Student: The target is an AraC family transcriptional regulator from Nostoc sp.

Target sequence: MKPDDRDRVYQARRILFKNINNPLSVVELAATVGINECYLQEGFRQLFGDTVFGCLRDYRMKEAQRLLSSENITIAGVAAAVGYASPTAFNAAFRKKFDISPKVYQIKMRGKSLV

Starting minibinder: MRRATPEEKRRIIDIARRIKEARGSEERADLFEEAVRLIKSLGITENEFYDVIATRMGFKFAMEIDEYILRRFS

Tutor: All structures and outcomes here are computed, with a model's interface score deciding each comparison in place of an experiment.

Student: The first candidate is E48H+D66Q. Binder E48 and D66 form salt bridges with target R45 and R57, respectively. What happens?

Tutor: Predicted binding is sharply reduced. H48 has no lasting contact, and Q66 only grazes target F53 and R57. These arginines probably favor acidic partners, though the two mutations' effects cannot be separated.

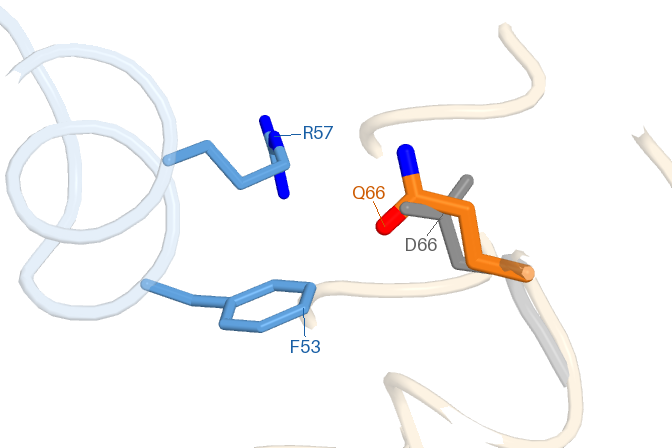
D66Q beside target F53 and R57, with the old side chain gray, the new one orange and target residues blue. Throughout, dashed lines are the polar contacts of just the one model drawn; a bond that most other predictions lack is treated as absent in the text.

Student: What about D30E, in the binder's second helix, where D30 has no stable target contact?

Tutor: Predicted binding is essentially unchanged. E30 keeps the charge and likewise finds no partner.

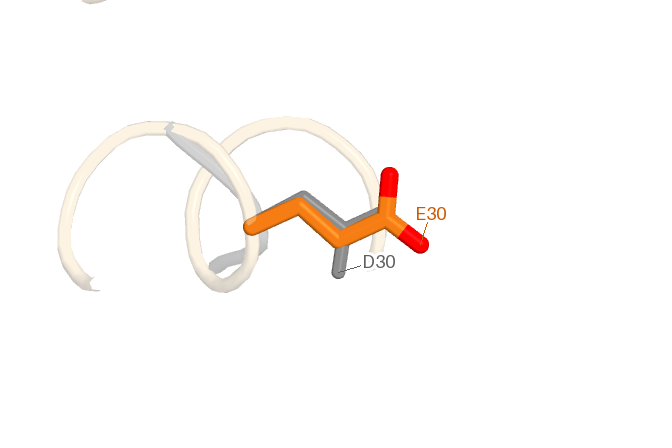
D30E, with no target residue near enough to draw.

Student: In helix 4, L70 rests on target A89, A92 and A93, and R71 on target T88 and A89. How does L70S+R71E fare?

Tutor: It is inferior by the score, so the start remains the reference. S70 merely brushes target A92, while E71 lies against target T88. Serine is probably too small and polar to cover the alanine patch.

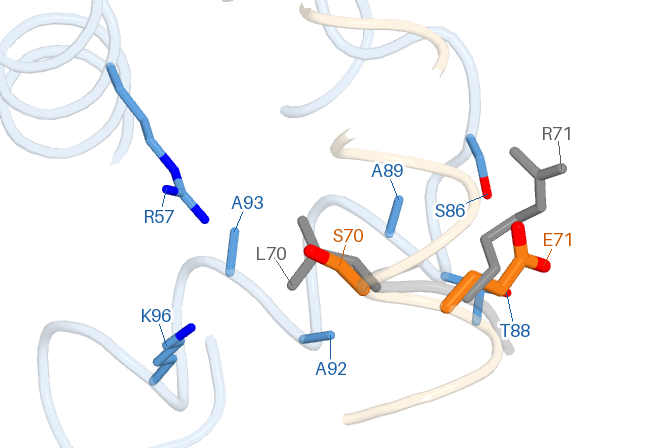
L70S+R71E near target T88, A89, A92 and A93.

Student: And T55V+E64R? T55, in helix 3, hydrogen-bonds to target Q41; E64 has no regular partner on the target.

Tutor: Predicted binding is improved, making this the reference. V55 settles against target V26, while R64 makes no persistent contact. Pairing two nonpolar side chains may help, but neither mutation is tested alone.

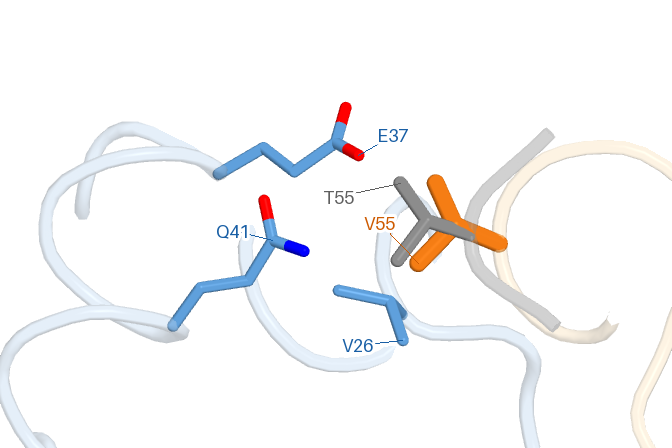
T55V with target V26, E37 and Q41.

Student: Next is D51N+R71E. Binder D51 touches target T51 and F53 and hydrogen-bonds to Q41 and the backbone of V52 and F53. R71 still meets target T88 and A89.

Tutor: This candidate is superior by the score, and both mutations carry forward. N51 keeps those contacts except the V52 bond, and E71 adds a hydrogen bond to target S86. That bond may contribute, and the result suggests L70S was the liability earlier.

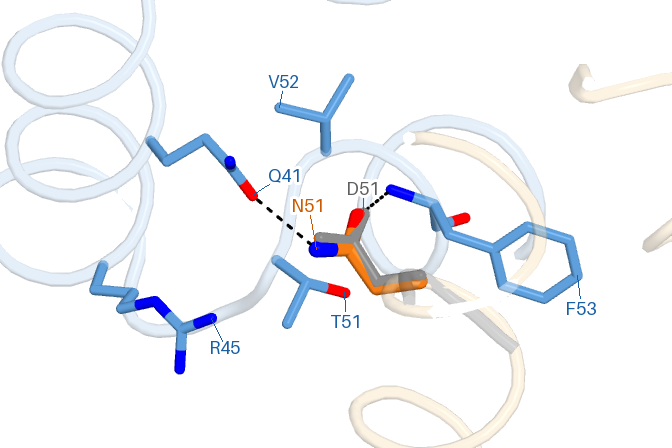
D51N among target Q41, T51, V52 and F53.

Student: What does E46A+A62L do? E46 forms salt bridges with target R57 and K96, and A62 sits against target F53.

Tutor: Predicted binding is greatly reduced. The model cannot place the binder reliably, so there are no new contacts to interpret. Lost charge pairing or crowding by leucine could be responsible.

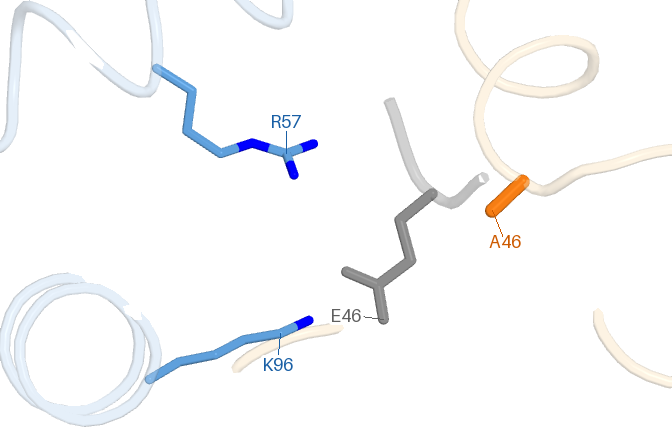
E46A with target R57 and K96.

Student: Consider Y50F+E67P. Y50 leans on target F53; E67 touches target Y84 and A89 and hydrogen-bonds to the backbone of A85 and S86.

Tutor: By the score, the pair is inferior. F50 still meets target F53, but P67 contacts target A89 and A92 without the backbone bonds. Losing those may matter, and proline may also distort helix 4.

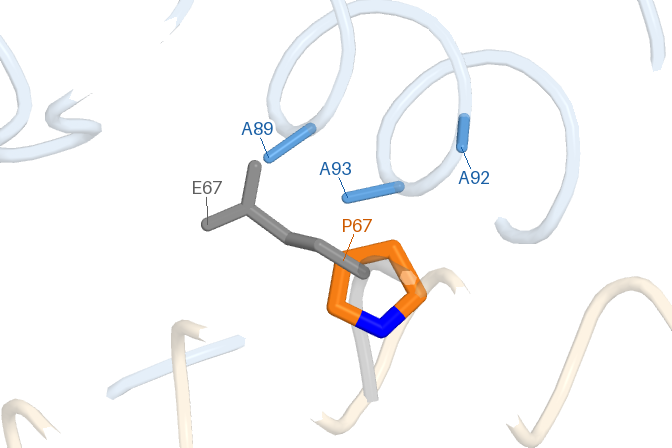
E67P near target A89, A92 and A93, with the old binder overlaid on the new pose.

Student: How about R3V+F32V? R3, in the binder's opening loop, pairs with target E42 but lies near the positive target R45. F32 has no consistent target contact.

Tutor: Predicted binding is improved, and this becomes the reference. V3 rests against target R45, perhaps relieving repulsion, and N51 regains its bond to target V52. V32 stays off the interface, although an indirect contribution is possible.

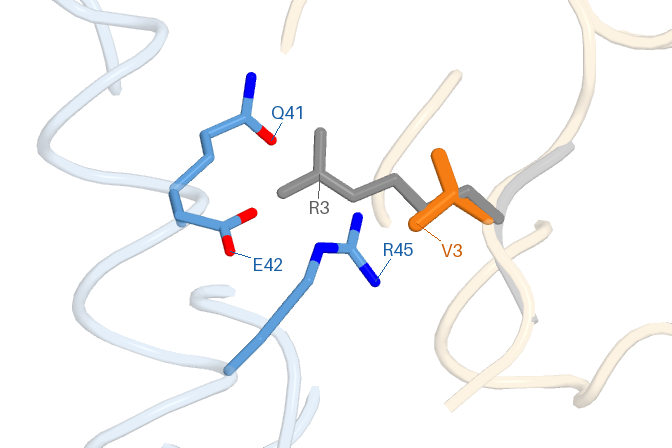
R3V beside target Q41, E42 and R45.

Student: Then K60L+E67L? K60 skims target N22, while E67 holds the target loop from Y84 to S86 and touches A89.

Tutor: It is far inferior by the score. L60 only skims target N21, and L67 retains just target A89. Leucine's side chain cannot hydrogen-bond to the loop, which may explain part of the loss.

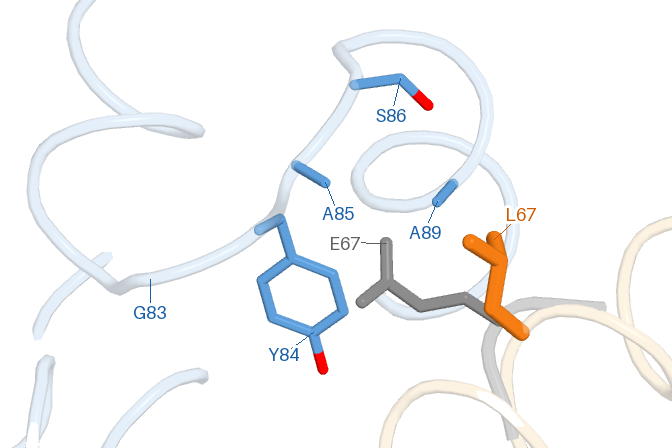
E67L with target Y84, A85, S86 and A89.

Student: What of E71S alone? E71 hydrogen-bonds to target S86.

Tutor: Predicted binding is reduced. S71 scarcely reaches target S86 and A89, so it is probably too short to keep the bond. The bridge from binder E46 to target R57 also disappears.

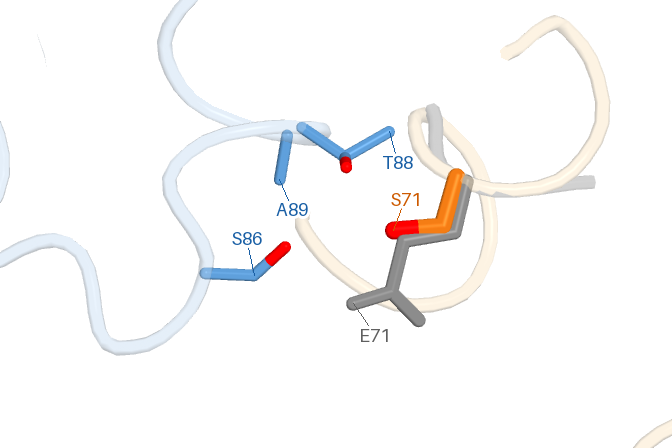
E71S near target S86, T88 and A89.

Student: Now N51F+D66Y. N51 hydrogen-bonds to target Q41 and the backbone of V52 and F53, and D66 pairs with target R57.

Tutor: There is a large reduction in predicted binding. F51 contacts target V26, Q41, T51 and V52, and Y66 meets target F53, R57 and Y84. Aromatic packing apparently fails to replace the hydrogen bonds and salt bridge.

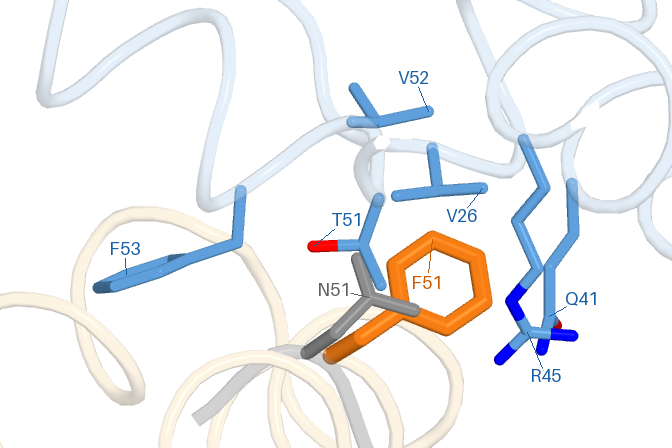
N51F among target V26, Q41, T51 and V52.

Student: Binder M63, in helix 4, now touches target R60 and Y84. What follows from M63F?

Tutor: It is superior by the score and becomes the reference. F63 keeps both contacts and adds target F53, L56 and R57. The ring probably fills this largely nonpolar pocket more fully, and here a single mutation earns the credit.

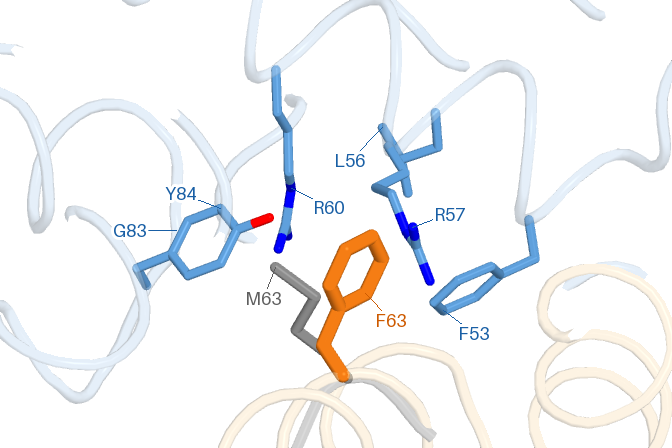
M63F with target F53, L56, R57, R60 and Y84.

Student: And F63E+L70H, with F63 in that pocket and L70 on the target's alanine patch?

Tutor: Predicted binding is strongly reduced. E63 touches target F53 and forms a salt bridge with R60, while H70 hydrogen-bonds to target R57. These polar links seem a poor exchange for the lost nonpolar packing.

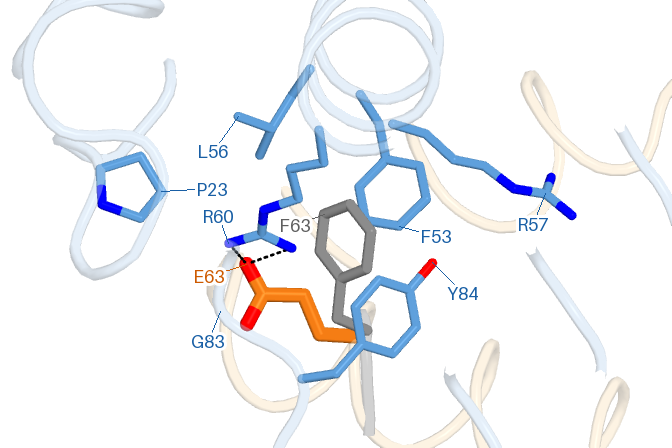
F63E amid target F53, L56, R57, R60 and Y84.

Student: N51Y+V55N changes the asparagine bonded to target Q41 and the nearby backbone, plus the valine on target V26. How does it compare?

Tutor: The score marks it as inferior. Y51 lies against target V26, Q41, T51, V52 and F53 without those hydrogen bonds, and N55 hardly reaches target V26 and E37. As with phenylalanine, a ring at 51 may be a poor substitute for a small polar group.

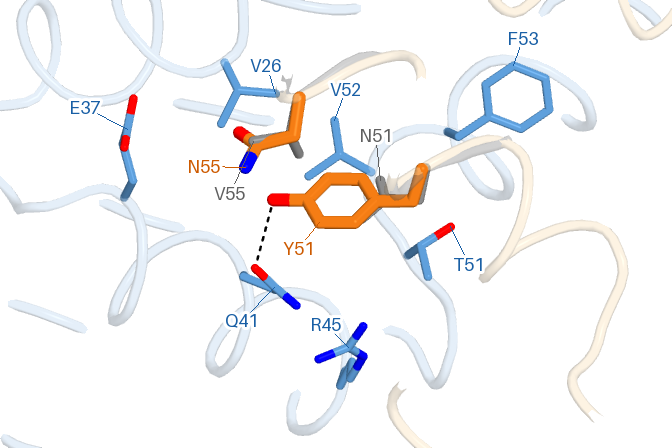
N51Y+V55N near target V26, E37, Q41, V52 and F53.

Student: What about E71H+S74W? E71 bonds to target S86 and touches A89; the binder's terminal S74 grazes target A92.

Tutor: The score is about level, so the reference stays. H71 loses regular contact, while W74 rests on target K96 and makes a backbone hydrogen bond with R95. The gain may offset the loss.

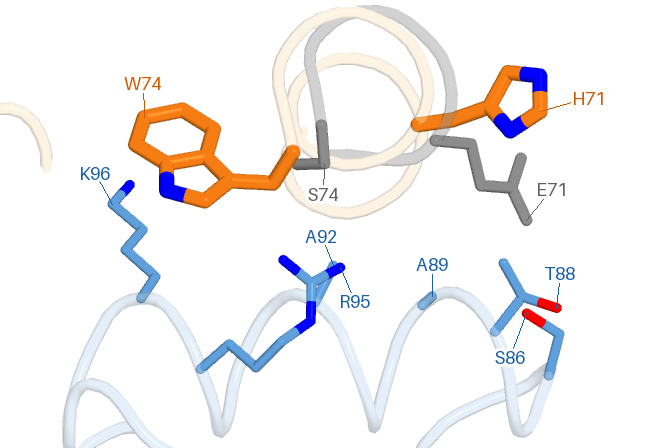
E71H+S74W with target S86, A89, A92, R95 and K96.

Student: And E67F+L70W? E67 bonds to the backbone of target A85 and S86, and L70 covers target A89, A92 and A93.

Tutor: Predicted binding is roughly unchanged, and neither mutation is kept. F67 contacts target T88, A89 and A92, W70 meets target A92 and K96, and binder D66 gains a bridge to K96. These contacts may compensate for the backbone bonds, which the proline and leucine candidates also lose.

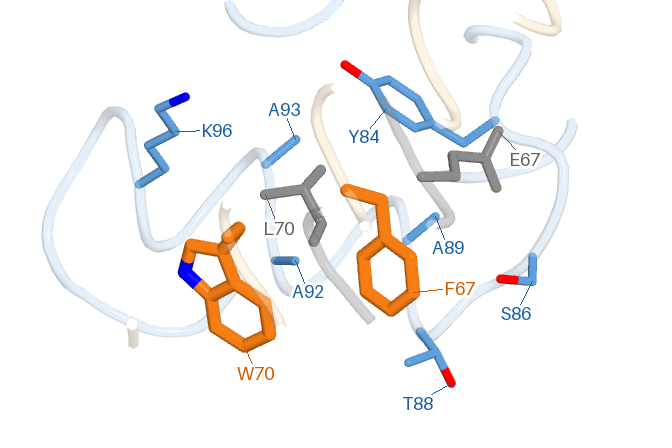
E67F+L70W beside target T88, A89, A92 and K96.

Student: Which design is best overall?

Tutor: The one carrying R3V+F32V+D51N+T55V+M63F+E64R+R71E. It is far superior to the start by the score, and its interface is predicted with confidence.

Final sequence: MRVATPEEKRRIIDIARRIKEARGSEERADLVEEAVRLIKSLGITENEFYNVIAVRMGFKFAFRIDEYILERFS

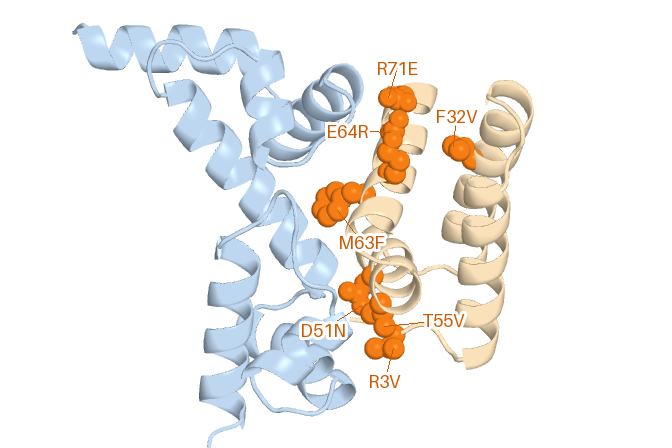
The final complex, with the target pale blue, the binder pale orange and side chains that differ from the start as orange spheres.

Student: What does this target want from a binder?

Tutor: The predictions favor a nonpolar center around target F53, L56 and Y84. Phenylalanine at binder position 63 has the clearest support. Binder F59, never varied, packs broadly alongside it, and Y50 and A62 also meet target F53. On the flanks, V55 covers target V26, and a sizable nonpolar residue at 70 suits the alanine patch.

Around that center, they favor acidic binder residues at 46, 48 and 66, facing target R45, R57 and K96. They also favor a small hydrogen-bonding residue such as asparagine at 51, and glutamates at 67 and 71 reaching the target loop around S86, although new contacts nearby can apparently replace either glutamate's bonds. A neutral residue at 3 may suit target R45.

They disfavor removing the acidic partners, placing rings at 51, making 63 or 70 polar, using proline or leucine at 67, and shortening 71 to serine. Except for serine at 71, these warnings come from paired mutations, so each position's share remains uncertain.